The starting design is a 91-residue minibinder that lies along a sheet of its target, a bacterial transposase IS200-like domain-containing protein.

Target sequence: MIDRIYCHIVWTTRRREALIDASLARFLCGFFRGIASQEAARILEIGMVRTHVHVLARIRPTTNVSRLLQRLKGGSAAIAGKEHRAAAGVPLKWAKGYSIHSVGVRNVAAARAYLRDQPMHHPDQVITGWEGDSPEYEAGGADEWRSEGRRRI

Starting binder: MSSRREVKSPAGKRLRRQIKAVLKRFGDYELIMYVDDDPEKLLDELPDDPRRVVVIISDDPDNPSASVRMVDGLDPDLAQEIFELGFPYVR

Predicted complex (target, then binder):
């Protein structure tokens, strides 16, 4: 049975408003990864500009994708409204819906690069002051979670 | 739509047939399916209609893919079945 399923998921802010600033982007990266771990998913790469989000995730056949997206989008907007402000004090709101497509194992590296290069694809929507996502790797021996030795316990 | 192309590949037609069968079991859904290499265009162009499912495929033989536009609140069992049909397309 297939046990490594990769998905590229995309959604936007409501009306593509430029709501994502550097502080919000940092919150979103941590929040999305926390939710994914609770939903039998692992986020490998997050690409963002001020108007939209790209996520590359590994999921299992049992992952409920609709529930995952409901929690990623709905949860982040709710918490951002209480603890973080979008740019210019406008509340974070997402457009309804998302796009999702599967990524073959041979295309994962290219997908990661495409997500990292989102500012190049949208130069007018670059998030000023955001250093980009802190990616997680699973290839080349780096996928065994050895960034700290105690993770295996 | 000037960038949309008709589904012509045997694999794409097979996927369309499979998705239609799933949709029929879940109810009265409209399927919109076409070829396009830029799935981000979907996010702004499609109505927010929970009875409409949009599937965009790439028929590039080096990078086959299937992208599905899903509305928040779509029946989770339907969403999962449609997503799983796309797995063989990129294997």
């Amino acid at each position: 049975m297939i046990d490594r399923i990769y998905c590229h998921i995309v959604w936007t802010t409501r009306r593509r408003e430029a709501l994502i600033d550097a502080s919000l982007a940092r919150f979103l990266c941590g929040f999305f990864r926390g939710i994914a771990s609770q939903e039998a998913a692992r986020i490998l790469e997050i690409g963002m500009v001020r108007t939209h989000v790209h996520v590359l995730a590994r999921i299992r056949p049992t992952t409920n994708v609709s529930r995952l997206l409901q929690r990623l989008k709905g949860g982040s907007a709710a918490i951002a409204g209480k603890e973080h402000r979008a740019a210019a004090g406008v509340p974070l709101k997402w457009a309804k819906g998302y796009s999702i497509h599967s990524v073959g194992v041979r295309n994962v590296a290219a997908a990661r690069a495409y997500l990292r290069d989102q500012p190049m694809h949208h130069p007018d929507q670059v998030i000023t002051g955001w250093e980009g996502d802190s990616p997680e790797y699973e290839a080349g021996g780096a996928d065994e979670w050895r960034s700290e030795g105690r993770r295996r316990i | 739509m000037s960038s949309r192309r008709e589904v012509k590949s045997p694999a794409g037609k097979r996927l369309r047939r499979q998705i239609k069968a799933v949709l029929k079991r879940f109810g009265d859904y409209e399927l919109i399916m076409y070829v396009d290499d830029d799935p981000e265009k979907l996010l702004d162009e499609l109505p927010d209609d929970p009875r409409r499912v949009v599937v965009i495929i790439s028929d590039d033989p080096d990078n086959p893919s299937a992208s599905v536009r899903m509305v928040d609140g779509l029946d989770p069992d339907l969403a999962q079945e449609i997503f799983e049909l796309g797995f063989p397309y990129v294997r």

The binder's third strand pairs with the target's sheet, with backbone hydrogen bonds from Val68 to target Ile100 and from Met70 to target Tyr98. The binder's second helix rests Leu43 on target Val10 and Thr12, while its third sets Phe83 and Phe87 against a hydrophobic patch around target Ile5. In a loop, binder Asp72 forms a salt bridge with target Lys73.

Every structure and binding outcome here is a prediction from a computed interface, with nothing measured. Each round makes substitutions in the baseline, our best binder so far.

## Round 1: positions 43 and 72

We begin with L43V and D72R, a pair predicted to be harmful. The variant has no reliable pose, so we reason from the old contacts. Valine may fall short of target Val10 and Thr12, and arginine puts a positive charge where aspartate paired with target Lys73. We keep the starting design.

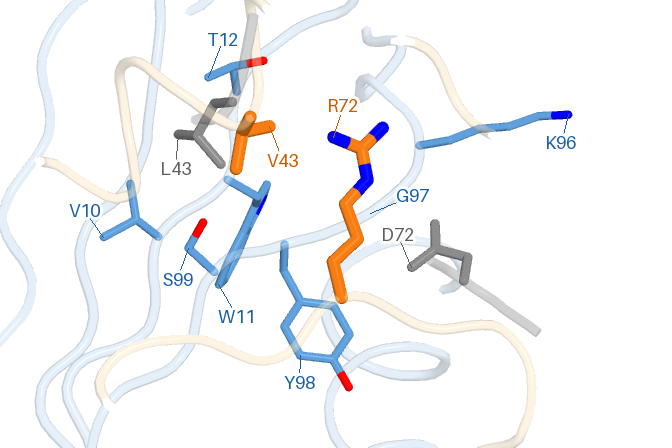
L43V and D72R are laid onto the earlier pose near target Val10, Thr12 and Lys96, with old side chains gray, new ones orange and target residues blue. Dashes in these pictures mark polar contacts in a single prediction; the discussion ignores those that don't recur across predictions.

## Round 2: positions 65, 80 and 84

Together, S65T, Q80N and E84R are predicted to be helpful. In the binder's third helix, Gln80 bonded to the backbone of target Thr63; the shorter Asn80 hydrogen-bonds to target Asn64 and the backbones of Val65 and Ser66. Binder Arg84 adds a bond to the backbone of target Pro61, while Thr65 only grazes the target. These bonds may outweigh those that binder Glu40 loses to target His54 and Tyr114. All three substitutions enter the baseline.

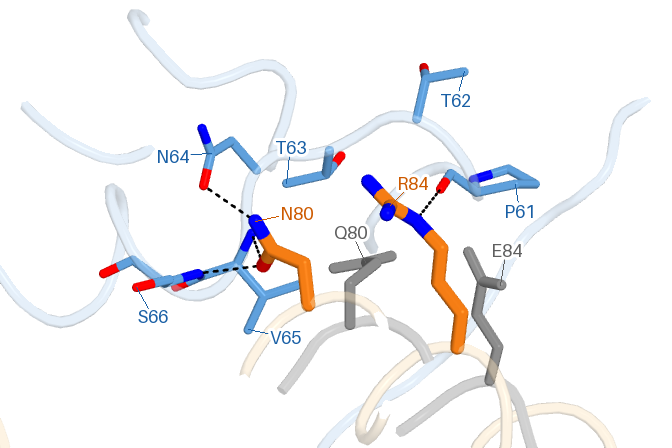
Q80N and E84R are shown beside target Pro61 through Ser66.

## Round 3: positions 80 and 83

N80Q with F83A is predicted to be very harmful, and no dependable pose emerges. Alanine removes the ring that packed on target Val65, Leu69, Tyr98 and Ile100. Since the starting design docked with glutamine at 80, the missing ring is the likelier cause. The baseline stands.

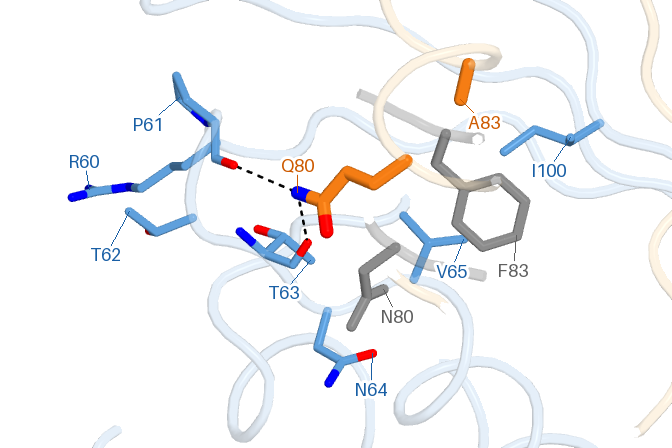
N80Q and F83A appear with target Thr63, Asn64, Val65 and Ile100.

## Round 4: positions 66 and 87

Next come A66S and F87H, predicted to be strongly harmful. Binder Ser66 keeps the strand pairing with target Ser102, but the pose shifts. Where binder Phe87 covered target Ile5, Cys7, Ile59 and Val65, histidine packs only on Ile5. A polar ring probably suits this greasy patch poorly, and we keep neither change.

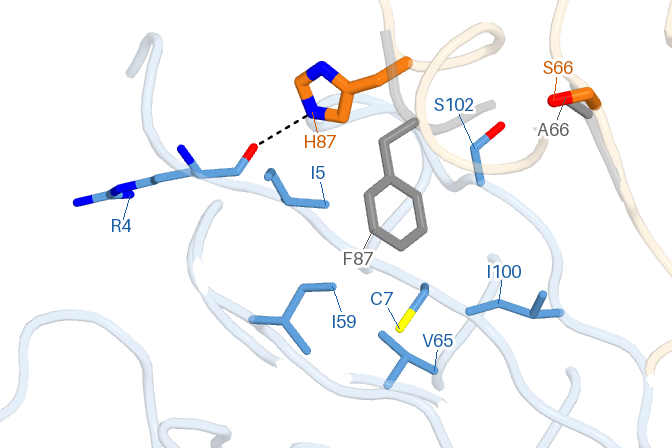
F87H and A66S are shown near target Ile5, Cys7, Ile59 and Ser102.

## Round 5: positions 63, 80 and 83

The combination of N63I, N80T and F83Y is predicted to be very harmful. With no trustworthy pose, we can only suggest causes. Isoleucine cannot make the side-chain hydrogen bond to target Asn107, threonine lacks the amide that suited target Asn64, and tyrosine brings a hydroxyl into hydrophobic surroundings. The baseline holds.

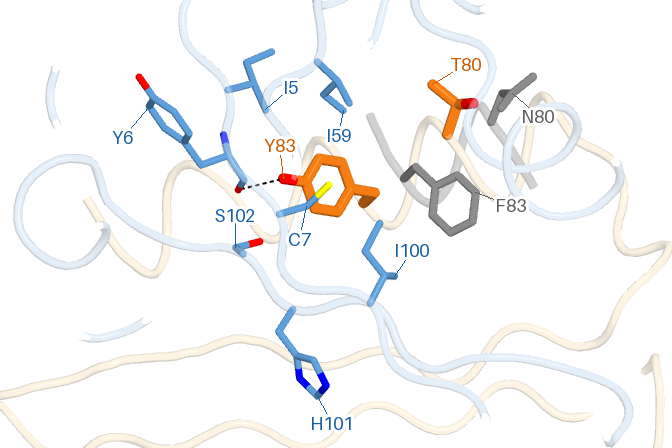
F83Y and N80T are drawn with target Ile5, Cys7, Ile59 and Ile100.

## Round 6: positions 42, 72 and 79

For L42I, D72F and A79E, the predicted effect is severely harmful, and the binder's placement is uncertain. Phenylalanine cannot replace the salt bridge to target Lys73. The other changes disturb binder Leu42, which packed on target His101, and add charge near target Ser66 and Tyr98. Any could contribute, and all are dropped.

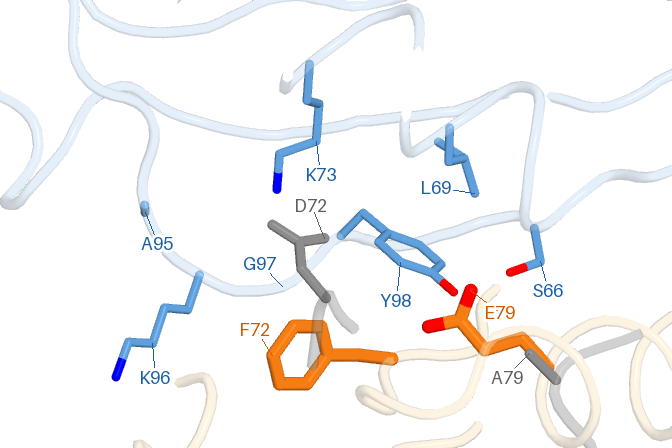
D72F and A79E are laid onto the earlier pose near target Ser66, Lys73 and Tyr98.

## Round 7: positions 74 and 87

L74Y and F87V are predicted to be highly harmful together, leaving no convincing pose. Binder Leu74 only brushed target Ser66, whereas Phe87 spanned the patch from target Ile5 to Val65. Valine is hydrophobic but probably too small, though a bulky tyrosine in the loop could also interfere. We stay with the baseline.

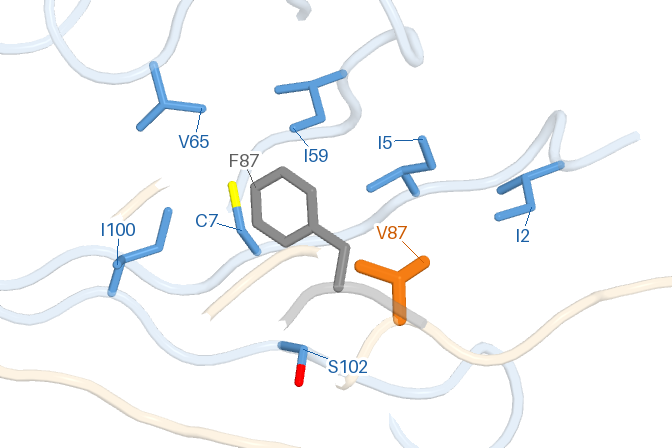
F87V is shown against target Ile5, Cys7, Ile59 and Val65.

## Round 8: positions 69 and 72

Now take R69Q and D72L, predicted to be very harmful. The model cannot place this variant reliably. Glutamine replaces a strand arginine that lay on target Ser99. Leucine resembles aspartate in shape but offers target Lys73 no charge, a plausible cause. Neither is retained.

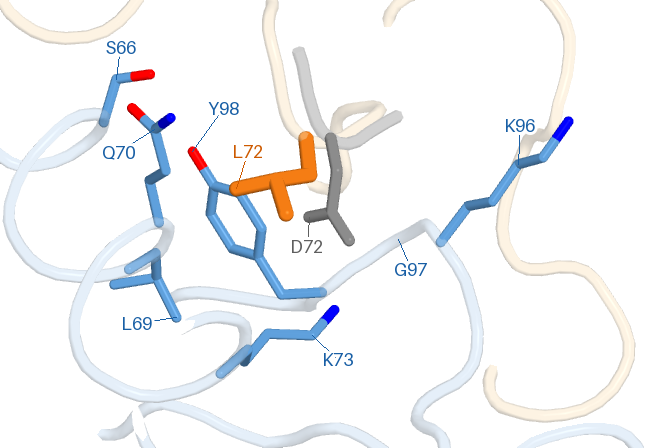
D72L appears near target Lys73, Lys96 and Gly97.

## Round 9: positions 72 and 84

D72N with R84Y is predicted to be harmful. Binder Asn72 loses the salt bridge and only skims target Lys73, Lys96 and Gly97. Binder Tyr84 trades the bond to target Pro61 for bonds to the backbones of Arg60 and Thr63. Because asparagine is so close to aspartate in size, this suggests that the charge matters. The baseline is unchanged.

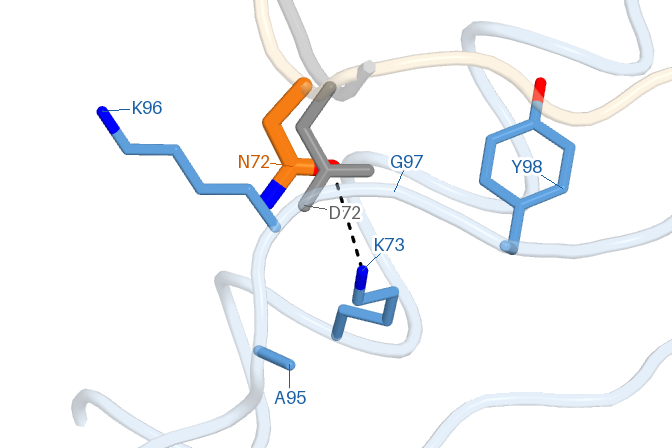
D72N is shown beside target Lys73, Lys96 and Gly97.

## Round 10: positions 40 and 63

E40R and N63S are predicted to be very helpful. Binder Arg40, in the second helix, grazes target Tyr114 just as glutamate did, and Ser63, in a loop, gives up the hydrogen bond to target Asn107. Elsewhere, binder Thr65 settles on target His101 and the backbone of binder Tyr89 bonds to target Ser102. These contacts hardly explain so large a gain. Both substitutions carry forward.

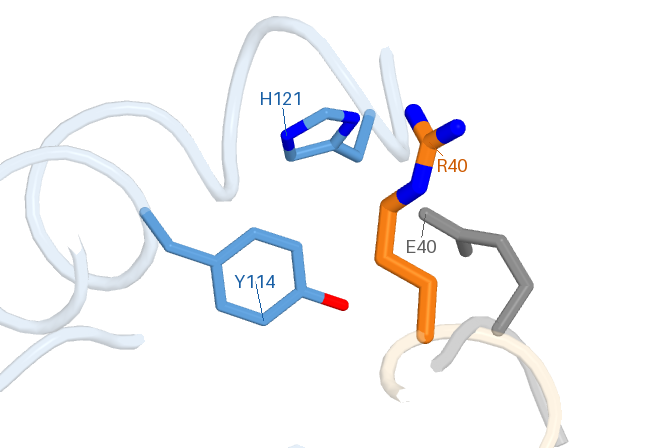
E40R is drawn with target Tyr114 and His121.

## Round 11: positions 69, 72 and 80

Making R69F, D72Y and N80S at once is predicted to be extremely harmful, with no credible pose. Binder position 72 loses its charge opposite target Lys73, serine may not reach asparagine's partners around target Asn64, and a ring replaces the arginine over target Ser99. We cannot separate these effects, and we discard the set.

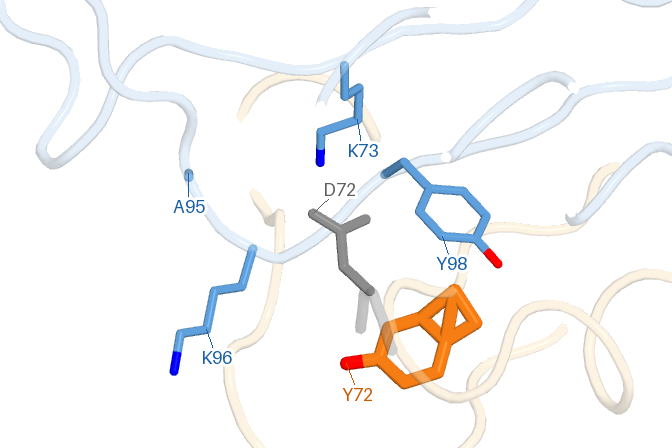
D72Y is laid onto the earlier pose near target Lys73, Lys96 and Tyr98.

## Round 12: positions 66 and 87

The pair A66H and F87M is predicted to be very harmful. Binder His66 keeps its backbone bonds to target Ser102 and even adds another hydrogen bond. But Met87 packs only on target Ile5 and Ser102, leaving Ile59, Val65 and Ile100, and binder Phe83 slips off target Val65, Leu69 and Tyr98. The two rings may support each other's packing. Our baseline remains.

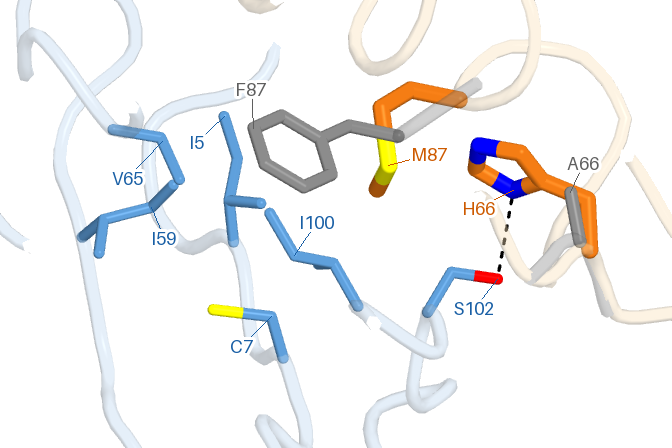
F87M and A66H are shown with target Ile5, Ile59, Val65 and Ser102.

## Round 13: positions 66 and 83

With A66V and F83V, the change is predicted to be harmful. Binder Val66 preserves the strand pairing. Val83 still touches target Val65 and Ile100 but misses Leu69 and Tyr98, so it seems to fill the site only partly. Neither goes forward.

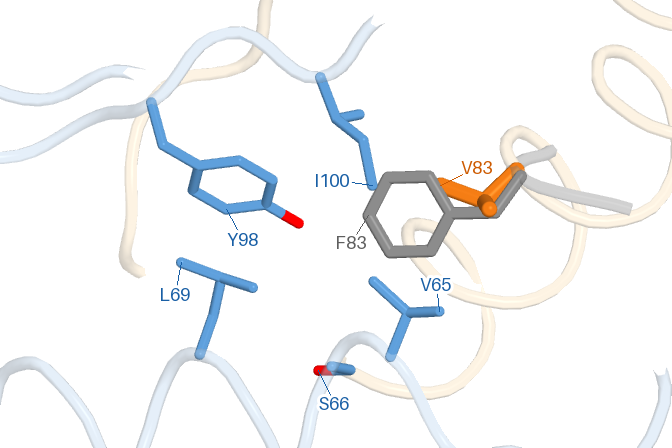
F83V appears among target Val65, Leu69, Tyr98 and Ile100.

## Round 14: positions 42 and 83

L42I plus F83Y is predicted to be strongly harmful. Binder position 42 makes only glancing contact before and after. Binder Tyr83 hydrogen-bonds to target Tyr98 but loses target Leu69, and binder Asp72 stops packing on target Lys73. Accommodating the hydroxyl may cost more than its bond returns, although isoleucine could share the blame. We keep the baseline.

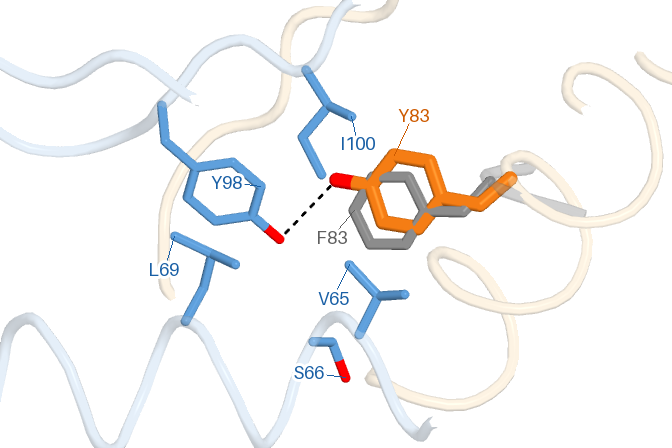
F83Y is shown among target Val65, Leu69, Tyr98 and Ile100.

## Round 15: positions 30, 43 and 69

E30D, L43I and R69E are predicted to be harmful as a group. Binder position 30 has no lasting target contact, and Glu69 lies on target Ser99 as arginine did. Binder Ile43 keeps target Val10 but exchanges His8 and His101 for His52 and a backbone bond to Arg16. Its branching may fit less well, or the charge reversal at 69 may matter. All are set aside.

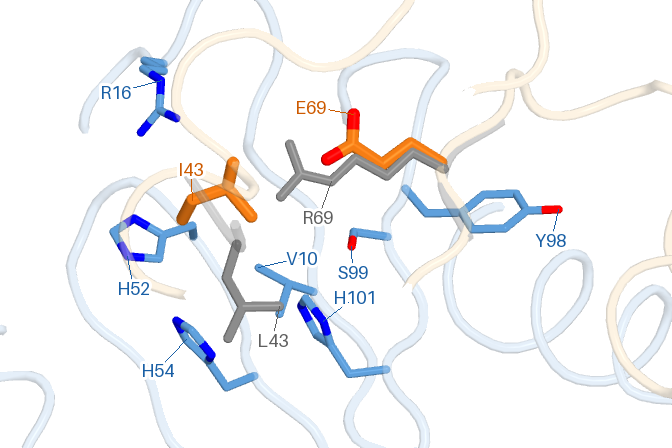
L43I and R69E are drawn with target Val10, His52, Ser99 and His101.

## Round 16: positions 86 and 88

G86I and P88L, both in the binder's third helix, are predicted to be helpful. Position 86 still only grazes target Ser102, and 88 makes no lasting contact. Nearby, binder Phe83 gains target Ser66, and Phe87 trades target Val65 for Cys7. Glycine and proline both tend to disrupt helices, so replacing them may steady the one carrying these rings. We keep both substitutions.

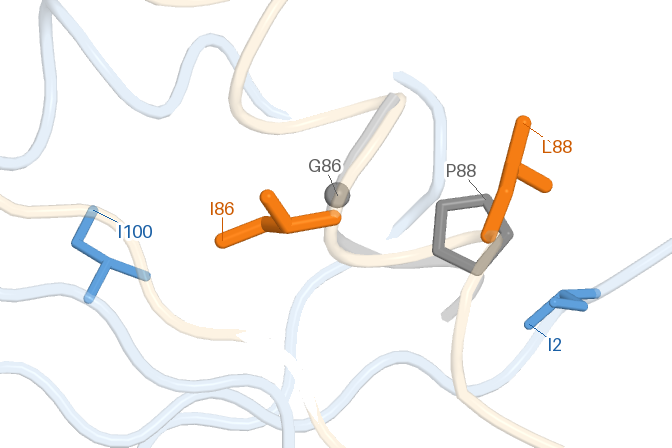
G86I and P88L are shown with target Ile2 and Ile100.

## What this target wants

The best design comes from round 16 and carries E40R, N63S, S65T, Q80N, E84R, G86I and P88L. It is predicted to bind far better than the start, with a confidently modelled interface.

Final binder: MSSRREVKSPAGKRLRRQIKAVLKRFGDYELIMYVDDDPRKLLDELPDDPRRVVVIISDDPDSPTASVRMVDGLDPDLANEIFRLIFLYVR

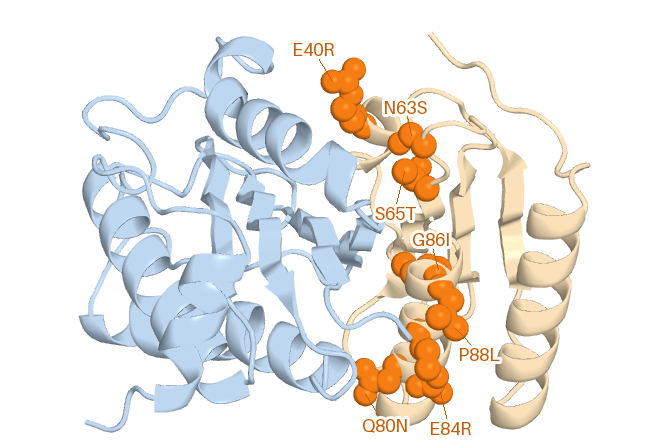
The whole final complex shows the target in pale blue, the binder in pale orange and side chains that differ from the start as orange spheres.

No round isolates a single substitution, so our lessons are inferences. The predictions favor a binder strand whose backbone, at Ala66, Val68 and Met70, pairs with target Ser102, Ile100 and Tyr98. They favor phenylalanine at both 83 and 87, covering the target's hydrophobic patch of Ile5, Cys7, Ile59, Val65, Tyr98 and Ile100. Around that core, they favor binder Asp72 opposite target Lys73, Asn80 bonding along target Asn64 to Ser66, and Leu43 on target Val10. The binder's Arg40 and Ser63 are favored as a pair, as are Ile86 and Leu88, for less certain reasons.

The predictions argue against smaller, more flexible or more polar replacements for either ring, against removing the negative charge at binder position 72, and against counting on an extra hydrogen bond to make up for lost hydrophobic packing.